# Binder design against a Nocardioides colicin immunity domain-containing protein

Target sequence: MADDRQSTTDSLKRLVEYHQSDDASLAQFEERFLALHARVPADLPDDVAAVLDELFWAVESYVSDPALRDPGDTGGDELRAAIRRAHSALTHHEG

Starting minibinder: GRASIRQRRLRLPGSPDAEAEYDAMLAMRINRDGSLSGVVRVSEPMPLADAERLRAELEAELRAEFGDDFDVELAPKGPRKFRARARR

This is the structural model for those sequences.
Amino acid sequence: MADDRQSTTDSLKRLVEYHQSDDASLAQFEERFLALHARVPADLPDDVAAVLDELFWAVESYVSDPALRDPGDTGGDELRAAIRRAHSALTHHEG
Amino acid sequence: GRASIRQRRLRLPGSPDAEAEYDAMLAMRINRDGSLSGVVRVSEPMPLADAERLRAELEAELRAEFGDDFDVELAPKGPRKFRARARR
């Protein structure tokens, strides 16, 4: 249980760190994030759970092809911003 | 309200036109009204005929999981990505 929570937090930190670069693939982030999200234990700390929820909604809203966007859908700038916020939140809590 | 996320791998039989098998990863959360919202990613770009079969397979999986009939909508959001909505 405690090992699962730390492992999830560590995996999330590595994922958002790797994908902070503007050169990093957002499609790869989506795939890796969804795979990580599927393994999340139910008892995460509230601050980590909030980061995961924000990233889930960012991924759900993200549509890379502008021609496929509905009102309220977002592009890559919004997903990259969400990744940077997640990294900041996780790094500041590690102090 | 914490959302529940479900991830499934689905093997989808190919349509007569496509002759393909797909792996699909589904992640869904339960909304306050009991509906589901989520994302489906598939292993290969999916023609329209196979997307209809994906919808049907999702309805079957949700019936098996929750014991209820759902009306599933899939909206294409990329060659390998769909937004999924499911209502009872």

All structures and changes in binding described here are computed predictions, not measurements.

## Trial 1: M25I+R83K

With M25I+R83K, the binder is predicted to hold the target less firmly than the starting design, which remains the baseline. Isoleucine at binder position 25, on strand 2, keeps methionine's contact with target L34. On strand 5, R83 forms salt bridges with target E60 and D73 and hydrogen bonds to the E60 backbone. Lysine still bridges to D73 but only rests against E60. Its single amine cannot span partners as arginine's broad guanidinium group does, which may explain the loss.

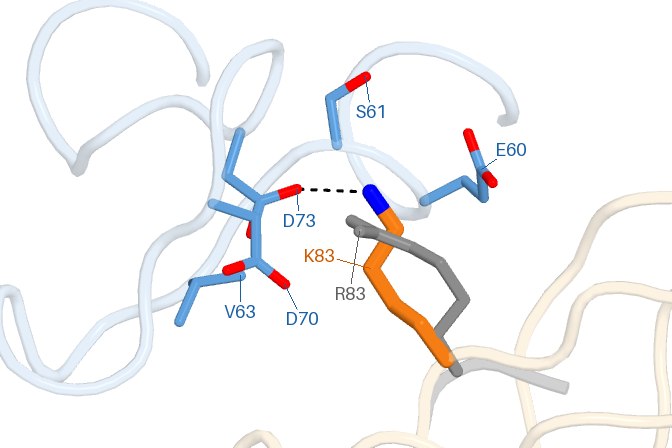
R83K beside target E60, D70 and D73, with the old side chain in gray, the new one in orange and target residues in blue. Only one of the repeated predictions is pictured each time, with dashes for its possible hydrogen bonds; some don't hold up in repeat predictions, and the text doesn't count them.

## Trial 2: A27V+R41D

When introduced into this binder, A27V+R41D has little effect on predicted binding, and the baseline stays. On strand 2, valine fills out alanine's marginal contacts, settling against target L34, H37 and F56. On strand 3, aspartate gives up R41's salt bridge to target E30 and its contact with L34. A hydrophobic gain may be offsetting an electrostatic loss.

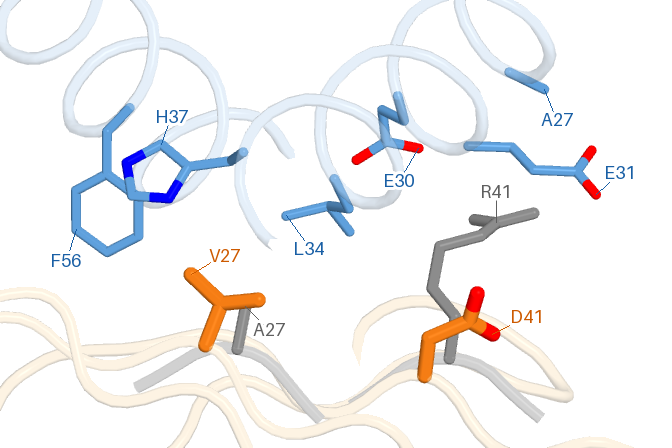
Binder mutations A27V and R41D with target E30, E31, L34, H37 and F56.

## Trial 3: R2W+Q7M+K77L+K81L

For R2W+Q7M+K77L+K81L, predicted affinity falls far below the baseline, and the variant is dropped. The binder cannot be placed reliably, so only the old contacts offer clues. Binder R2 and Q7 merely graze the target. K77, on strand 4, lies against target V63, bridges to D70 and D73, and hydrogen bonds to the L68 backbone. K81, on strand 5, pairs with target E30 and bonds to the backbone of V59 and Y62. Leucine can make none of these polar interactions, so losing the lysines is the likeliest cause.

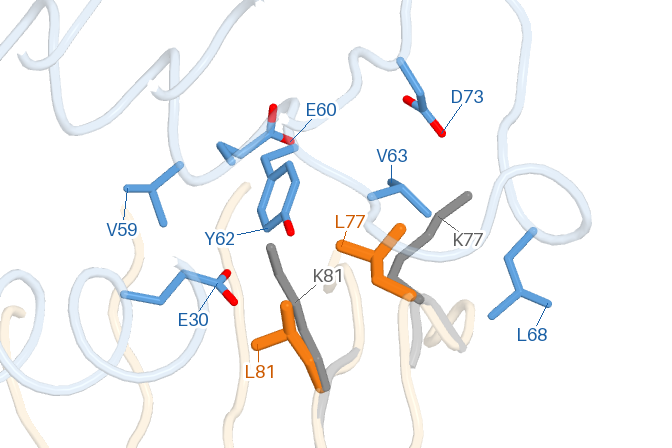
K77L and K81L laid onto the baseline pose, near target E30, V59, Y62, L68 and D73.

## Trial 4: M25L+G78L

The M25L+G78L variant's predicted engagement with the target fades sharply, and neither mutation is kept. No dependable complex emerges. In the baseline, binder M25 touches target L34, while G78, on strand 4, skims target L68. Leucine might fit poorly in place of flexible methionine, or disturb the backbone next to binder K77. The trial cannot separate these possibilities.

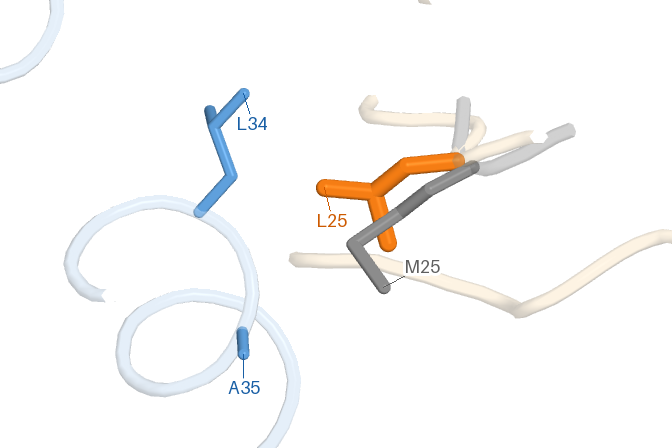
M25L laid onto the baseline pose, beside target L34 and A35.

## Trial 5: G1S+Q7V

Predicted binding after G1S+Q7V is stronger, and this variant becomes the baseline. Neither glycine nor serine at the binder's N-terminus makes a lasting contact. On strand 1, valine sits against target A38, which glutamine only brushed. That small nonpolar contact may help in this setting, though the serine could also contribute.

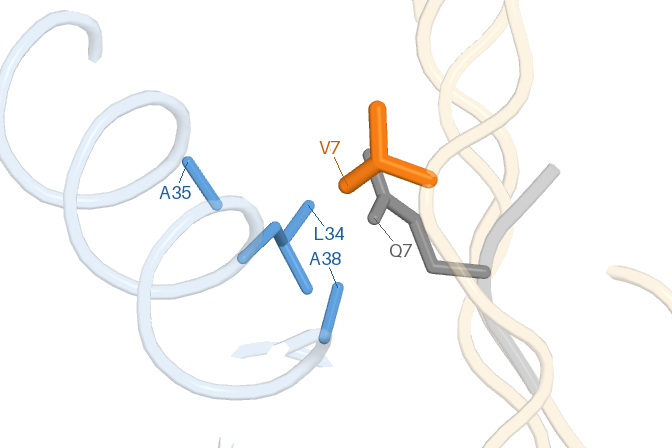
Q7V with target L34, A35 and A38.

## Trial 6: R6G+K77G

With R6G+K77G, the binder is expected to hold the target far less firmly, so the baseline stands. Its position on the target becomes uncertain. Binder R6 has only a glancing contact with target A38, whereas removing the K77 side chain eliminates the charge that pairs with target D70 and D73. Glycines may also loosen the two strands they occupy.

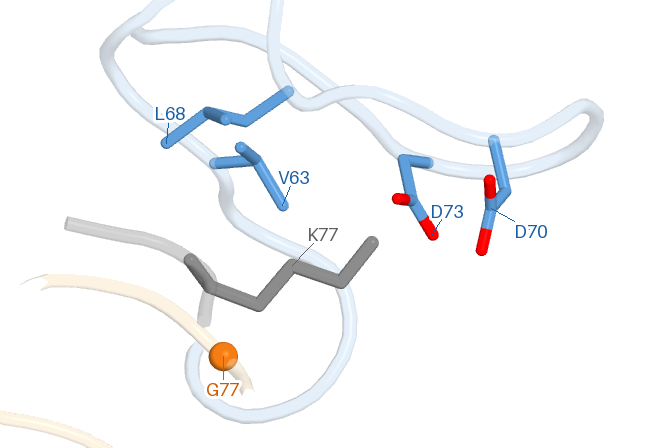
K77G laid onto the baseline pose, with target V63, L68, D70 and D73.

## Trial 7: S37M+G38Y

Introducing S37M+G38Y severely impairs predicted binding, and the pair is discarded. The small original residues on strand 3 lie just within reach of target F56 and E60, yet neither larger replacement finds a stable contact. Instead the binder moves: its R29 loses target D53 and F56, and its M25 loses A35. New contacts, including binder A3 with target W57, do not make up for this. The sheet probably cannot accommodate so much bulk here in its original orientation.

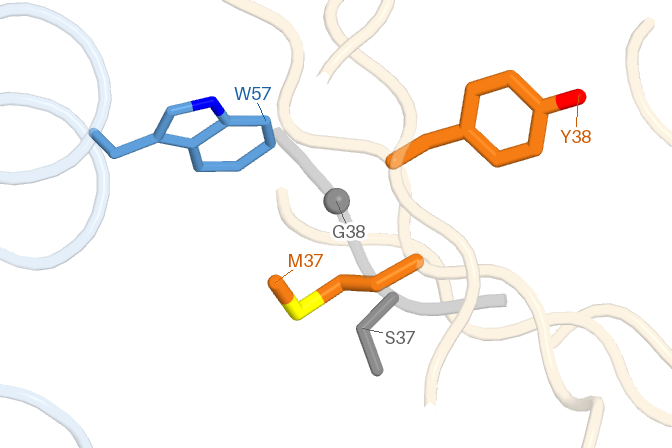
S37M and G38Y near target W57, with the old binder laid onto the new pose.

## Trial 8: M25A+R85Y

For M25A+R85Y, computed affinity decreases relative to the baseline, which is retained. Alanine is too short to reach target L34 and A35 as M25 does. On strand 5, tyrosine loses R85's salt bridge to target E60 and offers nothing in exchange. Either loss could account for the result.

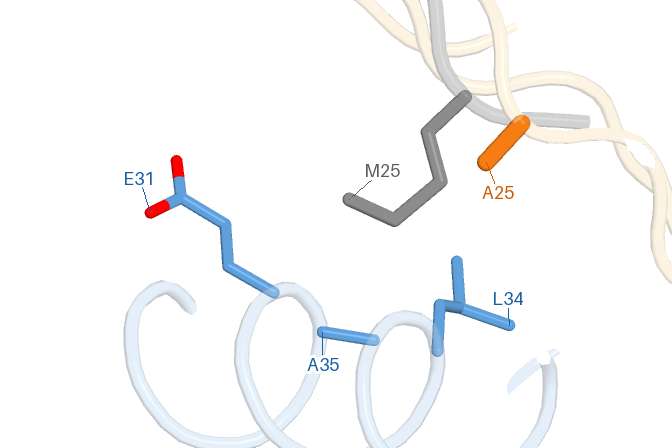
M25A with target E31, L34 and A35.

## Trial 9: K77P+K81Y

The K77P+K81Y variant's modelled engagement weakens greatly, leaving the baseline unchanged. No credible binding arrangement is found. Both of the binder's lysines lose the amines that pair with target carboxylates and backbone oxygens, and proline may also distort strand 4. As with leucine, uncharged replacements seem poorly suited to this acidic surface.

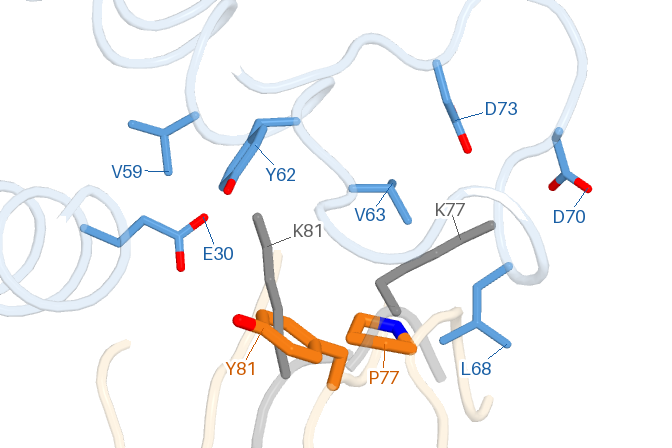
K77P and K81Y laid onto the baseline pose, with target E30, V59, Y62, L68, D70 and D73.

## Trial 10: V7Q+E57R

Binding after V7Q+E57R is predicted to be weaker, and the variant is set aside. Restoring glutamine trades valine's contact with target A38 for faint ones with H37 and F56. Binder position 57, on helix 1, stays off the interface with either charge. The binder also repositions, separating its M25 from target L34 and A35 and its R41 from E31. Valine may have helped seat this particular design, although E57R could share responsibility.

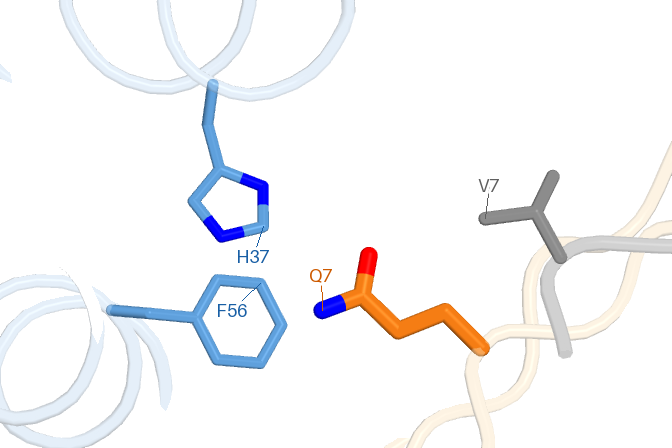
V7Q with target H37 and F56, with the old binder laid onto the new pose.

## Trial 11: R29K+R41F+P76L+R83Y

With R29K+R41F+P76L+R83Y, the binder's predicted hold is much looser, and none of the mutations is carried forward. On strand 2, K29 touches target W57 but loses arginine's contacts with D53 and F56. F41 still lies against target E30 and L34 but cannot form salt bridges to E30 and E31. Y83 gives up the polar bonds to target E60 and D73, while L76, like proline, only grazes L68. The combined loss of charge pairing is a plausible cause.

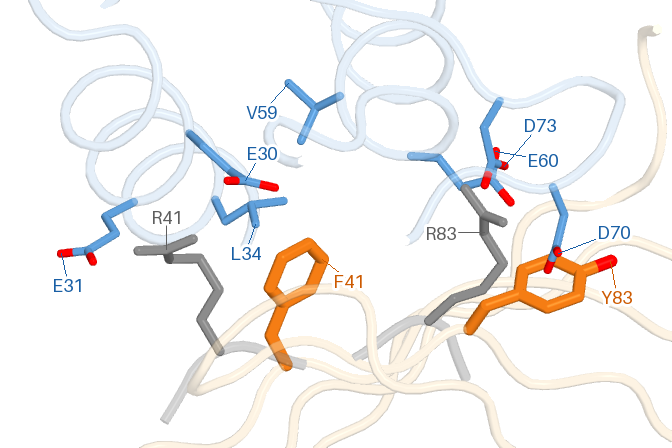
R41F and R83Y with target E30, E31, L34, E60 and D73.

## Trial 12: A3I+R29Q+V39L+E57R

When introduced into this binder, A3I+R29Q+V39L+E57R improves predicted binding and gives a new baseline. Q29 exchanges the salt bridge to target D53 for hydrogen bonds to D53 and W57, and lies against F56 and W57. An amide suits this mixed acidic and aromatic patch. On strand 3, L39 keeps valine's contact with target E60 and also reaches L34. I3 just reaches target H37, and binder R57 remains out of contact.

Nearby, binder R2 gains target H37, and binder S4 and M25 meet target A38. Binder V7 loses A38, and M25 leaves L34 and A35. No single mutation can be given the credit.

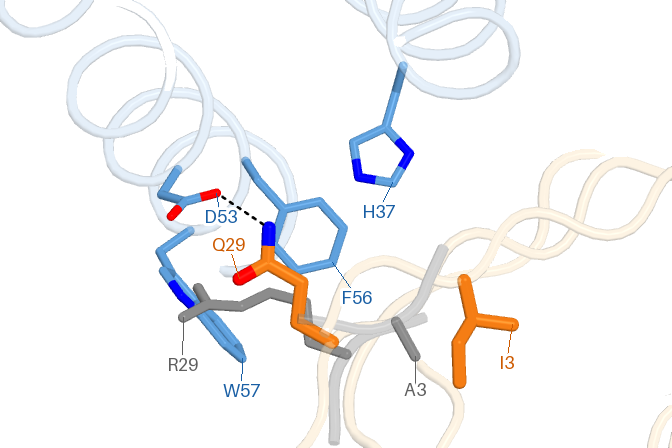
R29Q and A3I with target H37, D53, F56 and W57.

## Trial 13: A18G+A20H

For A18G+A20H, predicted affinity roughly matches the baseline, which stays in place. Binder position 18 lies in a loop and position 20 on strand 2. Neither engages the target before or after mutation, consistent with the neutral result.

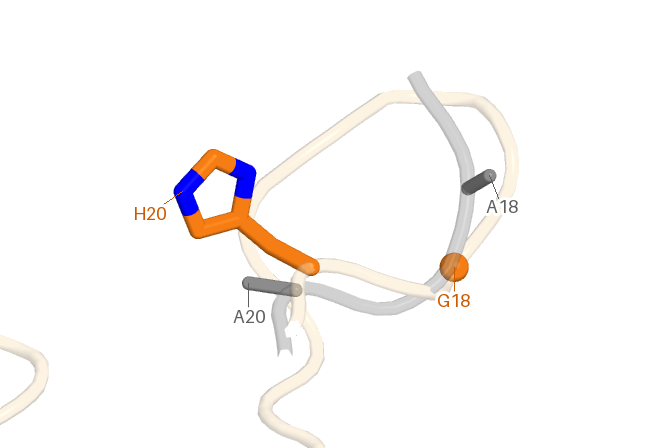
A18G and A20H, with no target residue close enough to be drawn.

## Trial 14: V7Q+A84L

The V7Q+A84L variant's predicted engagement intensifies greatly, making it the baseline. Neither binder position has a persistent target contact before or after, so direct contacts do not explain the gain. The difference appears at the binder's N-terminus, where S1 now hydrogen bonds to target H37 and D53, and the R2 backbone bonds to D53. In exchange, R2 gives up its H37 contact and D53 salt bridge, and binder S4 leaves target A38.

Leucine on strand 5 might influence the sheet indirectly. V7Q was also part of the weaker variant in trial 10, so the preferred residue at position 7 may depend on its surroundings.

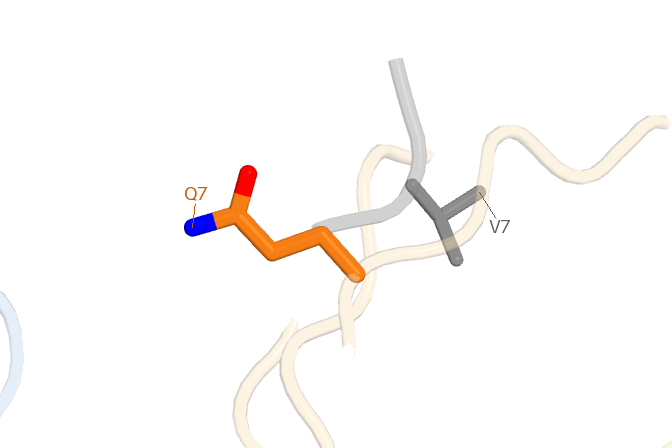
V7Q, with no target residue close enough to be drawn.

## Trial 15: I5E+A27V+L39M+R85Y

Predicted binding after I5E+A27V+L39M+R85Y is much weaker, and the baseline is kept. On strand 1, glutamate loses I5's contacts with target H37 and A38 and brings negative charge toward an acidic target. V27 touches target F56 as alanine does, while M39 keeps E60 but loses F56. Y85 gives up the salt bridge to target E60.

The binder settles differently, with its R2 meeting target W57 and its R41 pairing with E60. The S1 and I3 contacts with target H37 disappear, as does the R2 backbone bond to D53. Several lost anchors probably contribute.

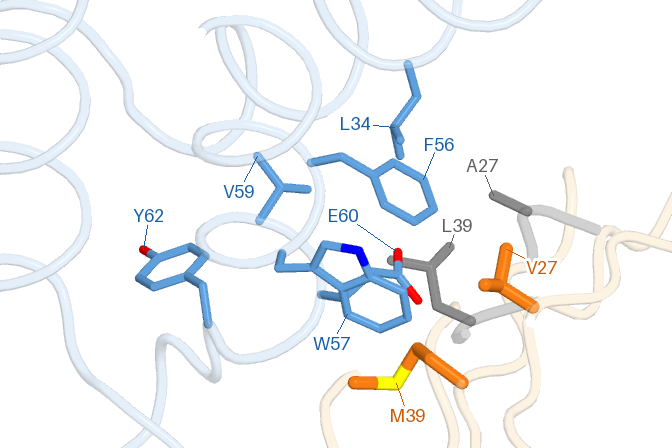
L39M and A27V with target L34, F56, W57 and E60.

## Trial 16: Q29V+R41K+P76F+R83P

With Q29V+R41K+P76F+R83P, the binder is predicted to hold the target far less firmly, and the variant is not adopted. The complex is too uncertain to read new contacts from. In the baseline, binder Q29 rests on target W57, R41 bridges to E30 and E31, and P76 skims L68. R83P is a leading suspect, since it removes the side chain linking target E60 and D73 and puts proline into a strand.

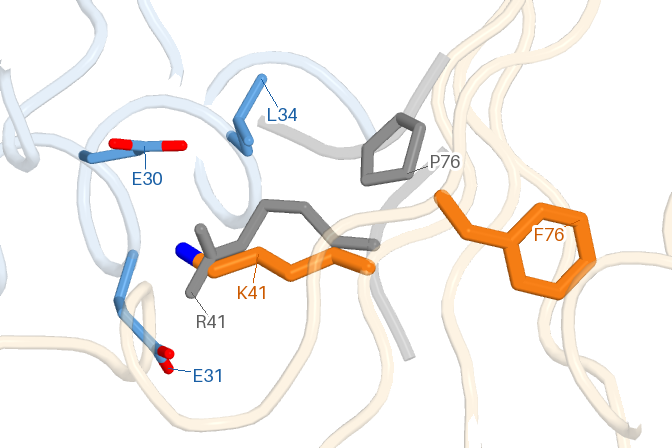
R41K and P76F laid onto the baseline pose, with target E30, E31 and L34.

## Trial 17: I5L+K81R

Introducing I5L+K81R greatly impairs predicted binding, so the baseline holds. R81 reproduces lysine's interactions with target E30, V59 and Y62. L5 keeps target H37 but loses A38, and the hydrogen bonds from binder S1 and R2 vanish. Binder Q7, Q29 and L39 pick up target A38, F56 and L34 respectively, without compensating. Isoleucine's β-branched shape may help position strand 1 and the N-terminus, though a cost from K81R cannot be excluded.

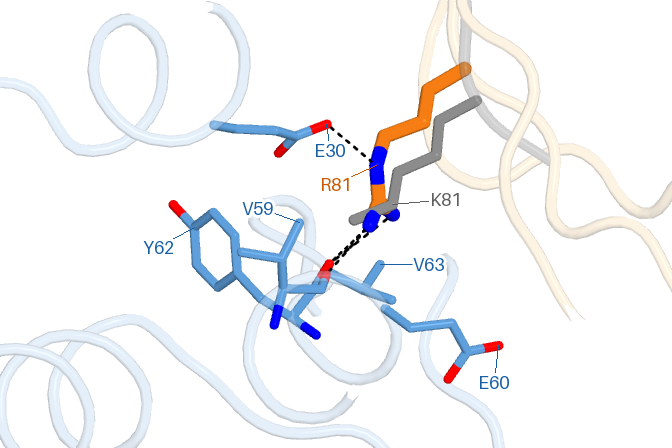
K81R with target E30, V59, E60 and Y62.

## Trial 18: S1E+R2Y+I3V+G78R

For S1E+R2Y+I3V+G78R, predicted affinity drops far below the baseline, and the mutations are dropped. No trustworthy placement is obtained. Glutamate replaces the serine that bonds to target H37 and D53, and could repel D53, while R2Y removes a nearby positive charge. Valine shortens I3, which in the baseline spans target H37, F56 and W57. G78R adds bulk near target L68. Any of these could contribute.

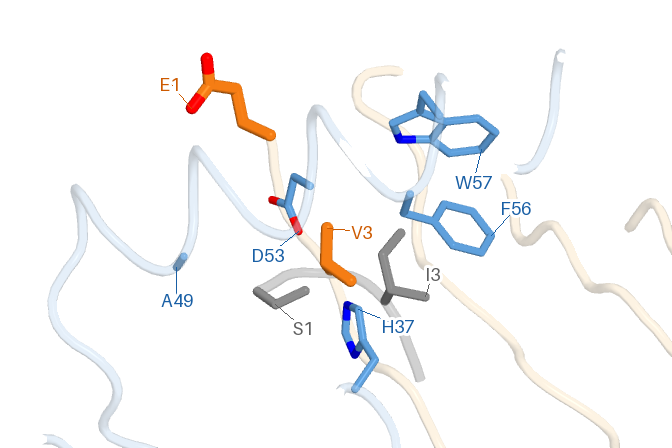
I3V and S1E laid onto the baseline pose, with target H37, D53, F56 and W57.

## What the predictions favor

The best design is the trial 14 variant, which carries G1S+A3I+R29Q+V39L+E57R+A84L, with position 7 back to glutamine. It is predicted to bind far better than the starting design, and its interface is modelled with confidence.

Final sequence: SRISIRQRRLRLPGSPDAEAEYDAMLAMQINRDGSLSGLVRVSEPMPLADAERLRARLEAELRAEFGDDFDVELAPKGPRKFRLRARR

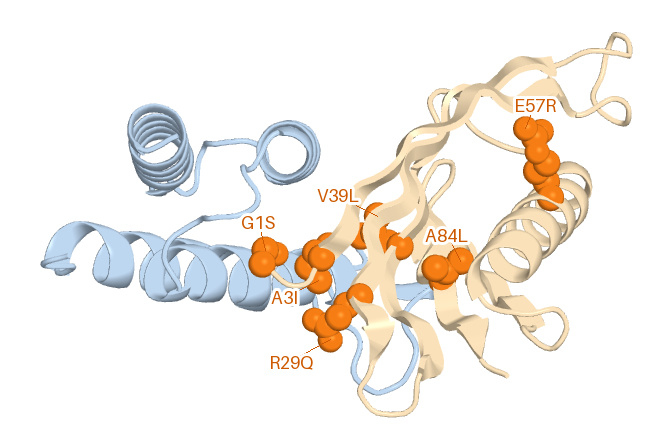
The final complex, with the target in pale blue, the binder in pale orange and side chains that differ from the start as orange spheres.

The predictions favor positive side chains facing the target's acidic residues. Binder K77 pairs with target D70 and D73, K81 with E30, and R83 with E60 and D73, and each also bonds to the target backbone. Every variant altering one of these three fares worse, though always alongside other mutations. Binder R41, R80 and R85 add salt bridges around target E30, E31 and E60, with R41 appearing replaceable in at least one setting.

Against target L34, H37, A38, F56 and W57, the models favor aliphatic side chains: binder I3, I5, M25 and L39, with a small residue at 27. Neutral polar residues suit the edge of this patch, with binder Q29 against target W57 and S1 bonding to H37 and D53.

The predictions argue against stripping charge from binder positions 77, 81 and 83, adding bulk at 37 and 38 together, or replacing G78 with a large residue. Acidic residues at 1 and 5 also appear only in much weaker variants. Even conservative swaps deserve caution when they disturb the N-terminal hydrogen bonds.